The target was the DUF4189 domain-containing protein from Neisseria.

Target sequence: MKKLFLIALGLVSFNVYANGCGGEYQAATGTCRIIDGSGRQILYNVPPPKSGNSTPPPKKIIYYDVKVPSKFGALAFSEKSGHIGGSLNQNSKAEAQNAAIKQCEKGSRNAPCKAISWVRNGCIAAASGKLKNQTRVIGGAAEPGLAEQAAITNCKNAGMTECKVVMPEGCSLPQLQ

Starting binder: QRRNRILEVRVRIRIEEDENGRDYFVVVIVIYYRNKNGGFDARRFVFDIEDPSDLKEAVRAALRRFFLQ

Backbone model:
Amino acid sequence: MKKLFLIALGLVSFNVYANGCGGEYQAATGTCRIIDGSGRQILYNVPPPKSGNSTPPPKKIIYYDVKVPSKFGALAFSEKSGHIGGSLNQNSKAEAQNAAIKQCEKGSRNAPCKAISWVRNGCIAAASGKLKNQTRVIGGAAEPGLAEQAAITNCKNAGMTECKVVMPEGCSLPQLQ
Amino acid sequence: QRRNRILEVRVRIRIEEDENGRDYFVVVIVIYYRNKNGGFDARRFVFDIEDPSDLKEAVRAALRRFFLQ
């Protein structure tokens, strides 16, 4: 039976090393790396971990440190055809925009499409409204659960009327392969 | 700025053995982000998992906690 324990530690540092480092230990330089609440990297010297028989080592520690890839999403729109294309979970802004344009142009039968919104590690949606008696589409990017409201707010702030969601929220969050 | 913007997520994993000789994994997930005031910040989440296939769900759980708080 799988057991998953969730421990909420907030911003409190925890000590995972015998030398008192409560952050990331850098053995090549003998330093401990901590990022404070202002985003500043703090490095301080720590003694080497005690050697020999003074403290038994953890029996089976294998350390892996990996980056979780950022993900990107985008929306594209054709003013001529009225089609909206989208992309999610792409590995760069450029790839997300190109994928959204490609999907939009496929649905538009040769009408050109332009990127109208993109997001990194967040969510996007689109709204339509009327401006000067013409239908317009505008995107919104926000945290999960908020992108549709962001699109509506952007629509209203642009002076449009009859604002409504025309592309529901889609999210691109960091994830492992 | 009205949202937290995730800049980087890192995972640190170590394998430990309980008193019965069974392996388990301690997973530390750090989310580096630009906060709503424009400053740089970080949050940490710690999970004990029994199986490496649970790692993807641990990352999802950390992200859920990050955005719901």

Nothing was tested at the bench; all structures and effects on binding were predicted by a model.

The first mutant was N4Y/R12F. The binder's loop residue N4 had made a backbone hydrogen bond with target E143, and R12, in its first strand, had rested on target Y63. What the pair did, basically, was reduce predicted binding. Y4 kept the bond, while F12 lay against target D65 in a shifted pose. An acidic neighbour may suit arginine better than phenylalanine, though either mutation could have been responsible.

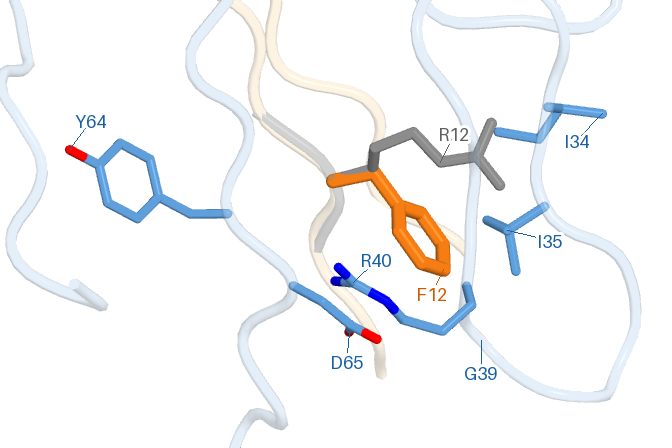
R12F near target Y64 and D65, with the old side chain gray, the new one orange and target residues blue. Throughout, dashed lines are the polar contacts of just the one model drawn; the discussion ignores those that don't recur across predictions.

In L7V/F67I, first-strand L7 had formed a backbone hydrogen bond with target R120, and F67, in the helix, had touched target E143, P144 and L173. Predicted affinity stayed about the same, and the starting design was kept. V7 bonded through the backbone to R120 and N121, while the smaller I67 reached only P144. New contacts, including binder I6 against target P174, may have offset the losses.

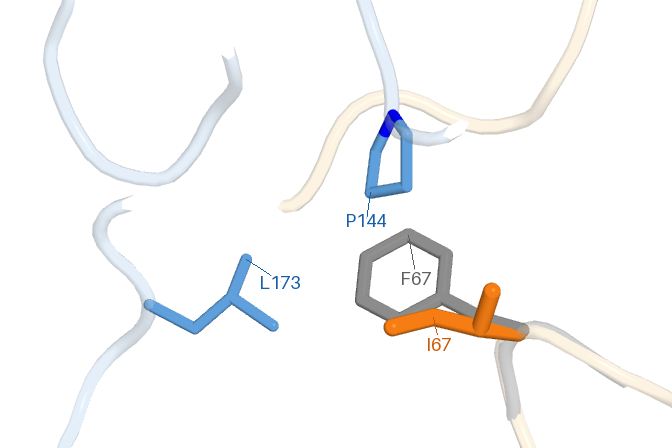
F67I with target P144 and L173.

L7I/V9G changed L7 again, along with V9, which had paired backbone to backbone with target V68 and nestled against V68 and P174. Put simply, this binder was predicted to stick far less tightly. The model could not place it reliably. Glycine removes the nonpolar side chain and favors strands poorly, making V9G the likelier cause, although it was not tried alone.

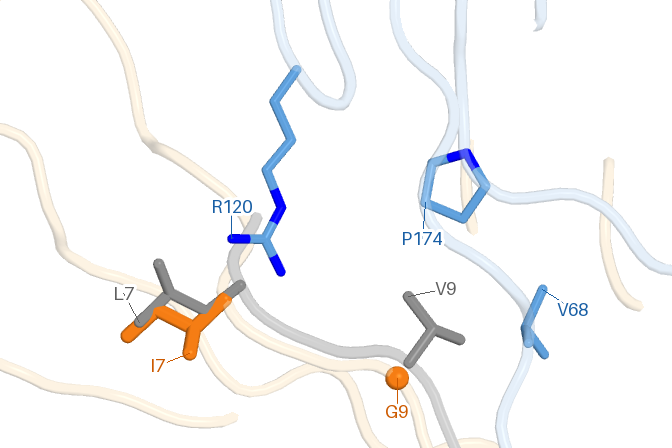
V9G and L7I with target V68, R120 and P174.

Next came I15V/V46I/A58V. First-strand I15 had grazed target K60 and I62, while V46 in the third strand and A58 in the helix had no lasting contact with the target. Predicted binding strength seemed level with the starting design, which stayed in place. V15 settled against target I61 and the other positions remained uninvolved, as might be expected of conservative changes at or beyond the interface's edge.

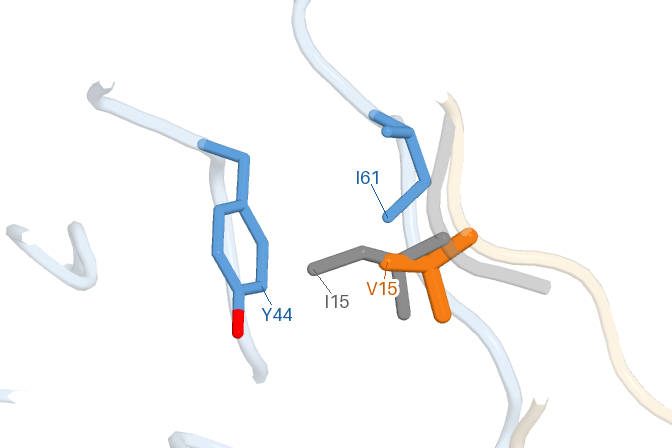
I15V with target Y44 and I61.

V9E/D41A replaced the valine beside target V68 and P174, together with a third-strand aspartate that had made no regular target contact. The sequence containing these mutations was predicted to bind far more loosely. No dependable pose emerged. Burying a carboxylate among nonpolar side chains is costly, which probably mattered more than the change at 41.

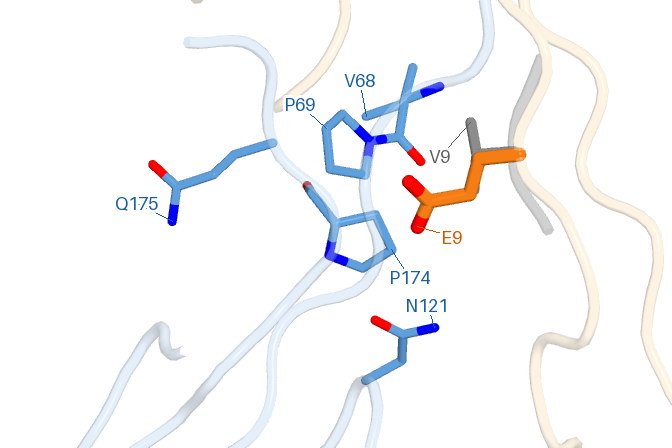
V9E with target V68, N121 and P174.

In V11T/D41N/L55M, first-strand V11 had paired with the backbone of target V66, D41 had been off the interface, and helix residue L55 had leaned on target L176. For predicted binding, the result was a loss relative to the best design so far. T11 kept the pairing and added a hydrogen bond to the V66 backbone, M55 still touched L176, and N41 stayed clear. The contacts did not explain the loss, though a hydroxyl may be poorly suited to the nonpolar surface around V66.

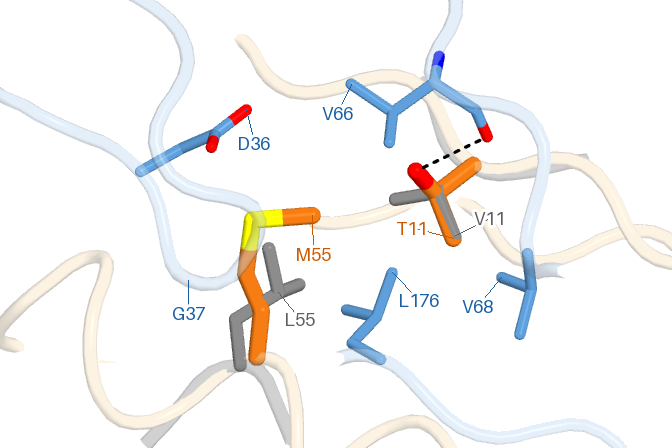
V11T and L55M with target V66, V68 and L176.

E17Q/D54Y altered E17, which had brushed target K59 from the first strand, and D54, a helix residue without a persistent target partner. Basically, these mutations left predicted binding as it was, and they were not kept. Neither new side chain engaged the target consistently, suggesting that these charges contributed little here.

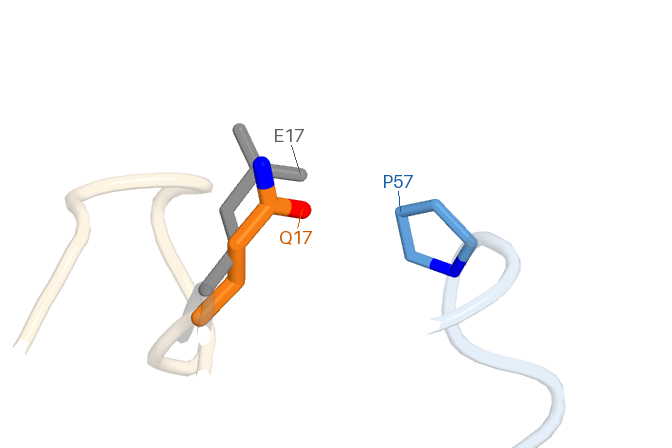
E17Q with target P57.

R10D/D54W/K56H combined another change at 54 with replacements of first-strand R10, which had formed a salt bridge with target D65, and helix residue K56, which had hydrogen-bonded to the backbone of target Q177. Predicted affinity went down sharply. The binder's position became too uncertain to read contacts from. An aspartate at 10 would face a like charge in D65, a plausible cause, but the helix mutations may have contributed.

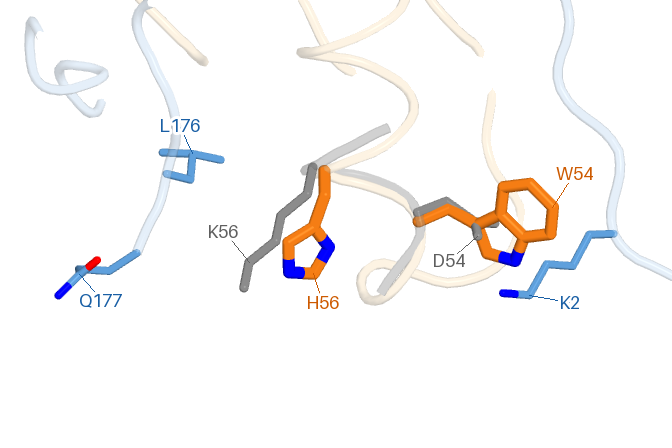
D54W and K56H with target K2, L176 and Q177.

V11L/I15P revisited the valine paired with target V66 and the isoleucine at the fringe near target K60 and I62. Put simply, the pair was predicted to make the binder stick more tightly, and this became the best design so far. L11 kept the backbone pairing and added side-chain contact with target V66 and V68. P15 only skimmed I62, and binder L55 lost touch with target L176. The longer leucine probably covered the nonpolar surface better, though the proline's share could not be separated.

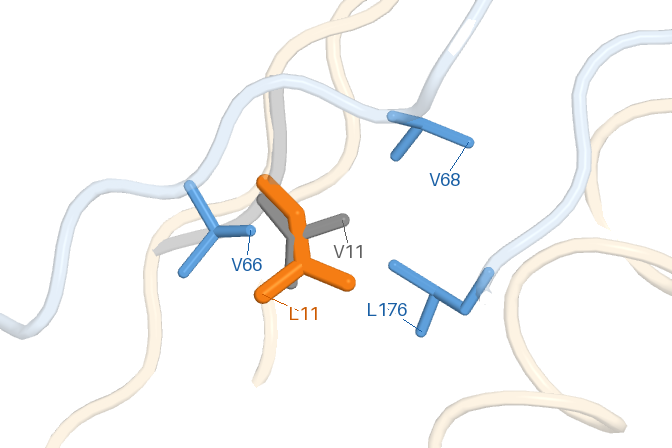
V11L with target V66, V68 and L176.

On this new background, E8D/R12S shortened two first-strand residues: E8 had lain along target K67, and R12 along target Y63 and D65. Predicted binding strength seemed far lower than for the best design so far. The model found no convincing arrangement of the chains. Both replacements have less reach, and aspartate is a poor strand former, so the pair may have weakened the strand along with its contacts.

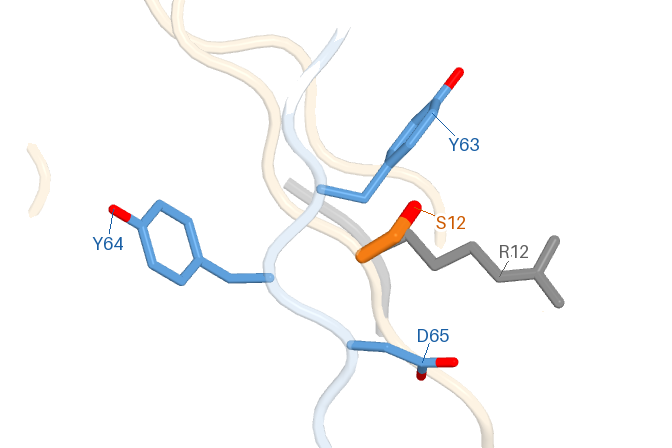
R12S with target Y63, Y64 and D65.

V9Q/I13W changed V9, still against target V68 and P174, and first-strand I13, which had met target Y64 through both backbone and side chain. This sequence was predicted to bind much more loosely. Q9 retained the valine's contacts, but W13 lost the pairing with Y64 and only brushed target Y63. Binder K56 also lost its bond to target Q177. The bulky tryptophan may have pried that end of the strand away, while glutamine put a polar group in a nonpolar site.

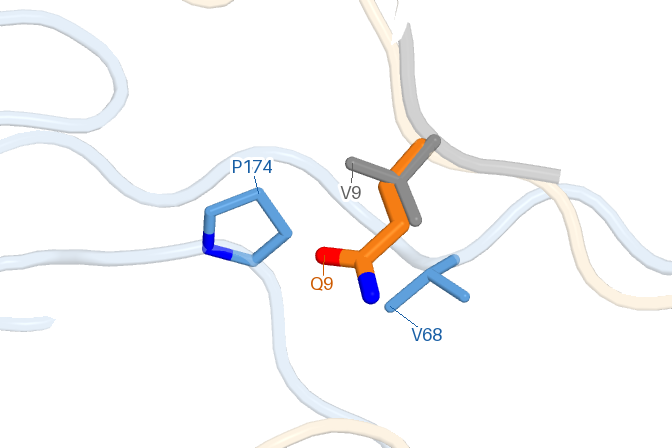
V9Q with target V68 and P174.

In V9Q/L11N/L63G, the original residues had covered one nonpolar stretch of the target: V9 at V68 and P174, L11 at V66 and V68, and the helix's L63 at P174. In predicted binding, the result was a large loss relative to the best design so far. No trustworthy complex was obtained. Amides and a glycine probably left this patch without suitable partners, and glycine may also have destabilized the helix.

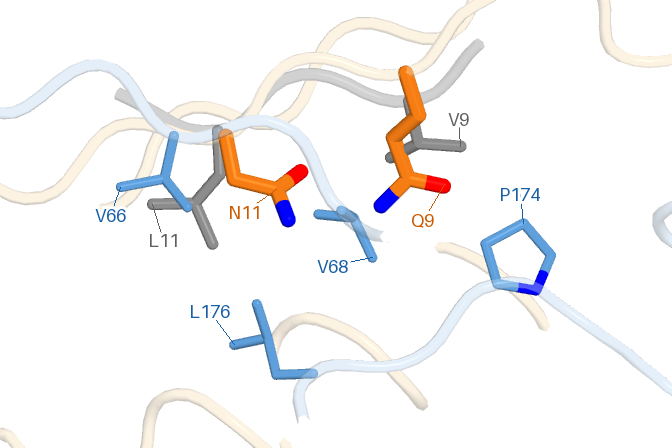
L11N and V9Q with target V66, V68, P174 and L176.

E8D/F67L replaced the glutamate alongside target K67 and the phenylalanine against target E143, P144 and L173. What this did, basically, was greatly reduce predicted binding. The pose was left unresolved. Since isoleucine had been tolerated at 67 in an earlier background, and E8D had already appeared in another large loss, suspicion fell on the aspartate, although a poor fit for leucine remained possible.

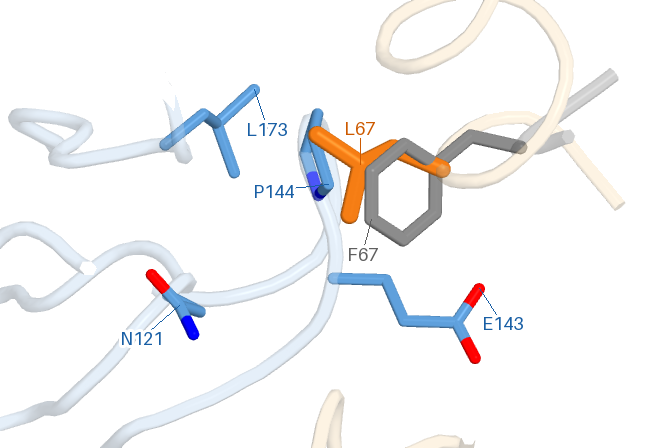
F67L with target E143, P144 and L173.

R3G/N4R/G39D was mostly a change to the binder's N-terminal loop. R3 had touched target A142 and E143, N4 had made its backbone bond with E143, and third-strand G39 had been away from the interface. Predicted affinity went up, making this the best design so far. R4 kept the backbone bond, lay against E143 and formed a salt bridge with it. G3 hardly touched the target and D39 stayed clear, but binder Q1 now met target A141 and A142, and binder R2 paired with the A141 backbone. The salt bridge and a more flexible loop may both have helped.

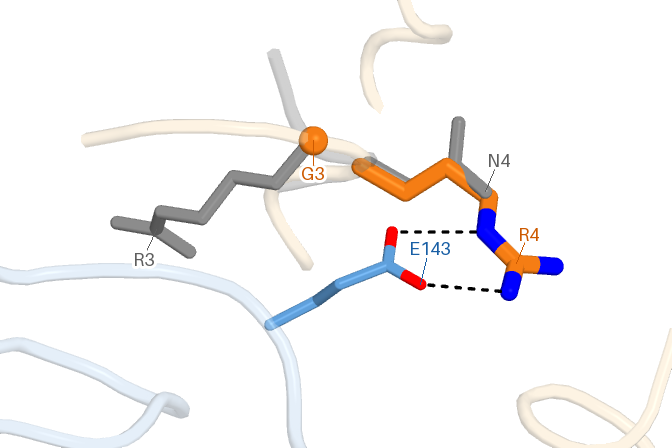
R3G and N4R with target E143.

R44F/V46A/D48W, built on that design, lay entirely in the third strand. R44 and V46 had made glancing contact with target L6, and D48 had no stable contact. Put simply, the mutant was predicted to stick far less tightly. It adopted a different pose, with F44 against target V68, N121 and P174, and A46 and W48 pairing with the backbones of target V66 and Y64. The new aromatic residues apparently let the third strand compete for the first strand's site, giving a poorer complex despite the fresh contacts.

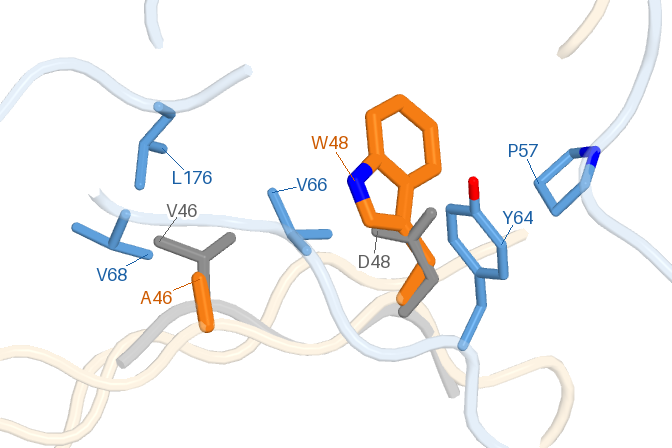
D48W and V46A with target P57, Y64, V66 and V68.

R10F/E16D/R65E removed the arginine that had formed a salt bridge with target D65, and changed E16 in the first strand and R65 in the helix, neither a regular target contact. Predicted binding strength seemed level with the best design so far, which was retained. F10 rested on target K67, while D16 and E65 stayed off the interface. Binder R12 took over the bridge to D65, and binder E8 gained bridges to target K67 and R120, which probably compensated.

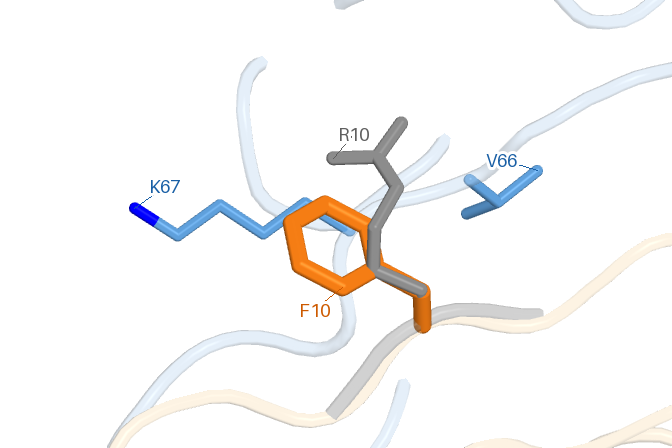
R10F with target V66 and K67.

The best design overall carried R3G/N4R/V11L/I15P/G39D. It was predicted to bind far better than the starting design, with a confidently modelled interface.

Final binder: QRGRRILEVRLRIRPEEDENGRDYFVVVIVIYYRNKNGDFDARRFVFDIEDPSDLKEAVRAALRRFFLQ

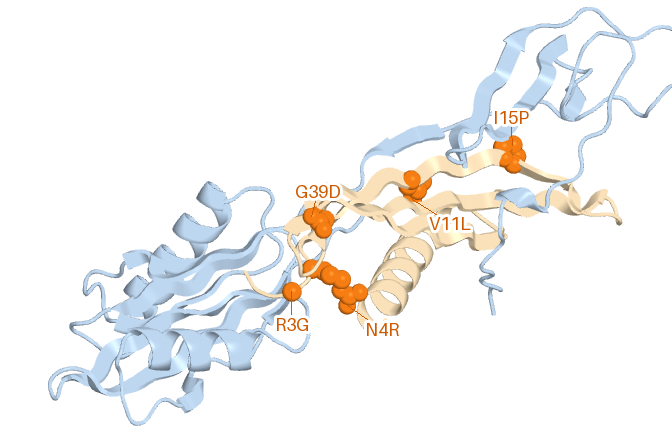
The whole final complex, with the target pale blue, the binder pale orange and side chains that differ from the start as orange spheres.

The predictions favored a binder whose first strand paired with the target's, with binder positions 9, 11 and 13 opposite target V68, V66 and Y64. Medium-sized nonpolar side chains suited these positions: valine at 9, leucine at 11 and isoleucine at 13. From the helix, V59, L63 and F67 extended this cover across target V68, L176, P174, L173 and P144, with isoleucine apparently tolerated at 67.

Around that core, the predictions favored long charged side chains: glutamate at binder position 8 beside target K67, arginine at 10 or 12 for target D65, and arginine at 4 for target E143, in a loop able to lie along target A141 and A142.

Most mutations came in combinations, so the warnings were inferences. The predictions disfavored mutants with glycine at 9 or 63, polar or charged residues at 9 or 11, tryptophan at 13, aspartate at 8 or 10, loss of the arginine at 12, or new aromatic residues on the third strand that could offer the target a competing surface.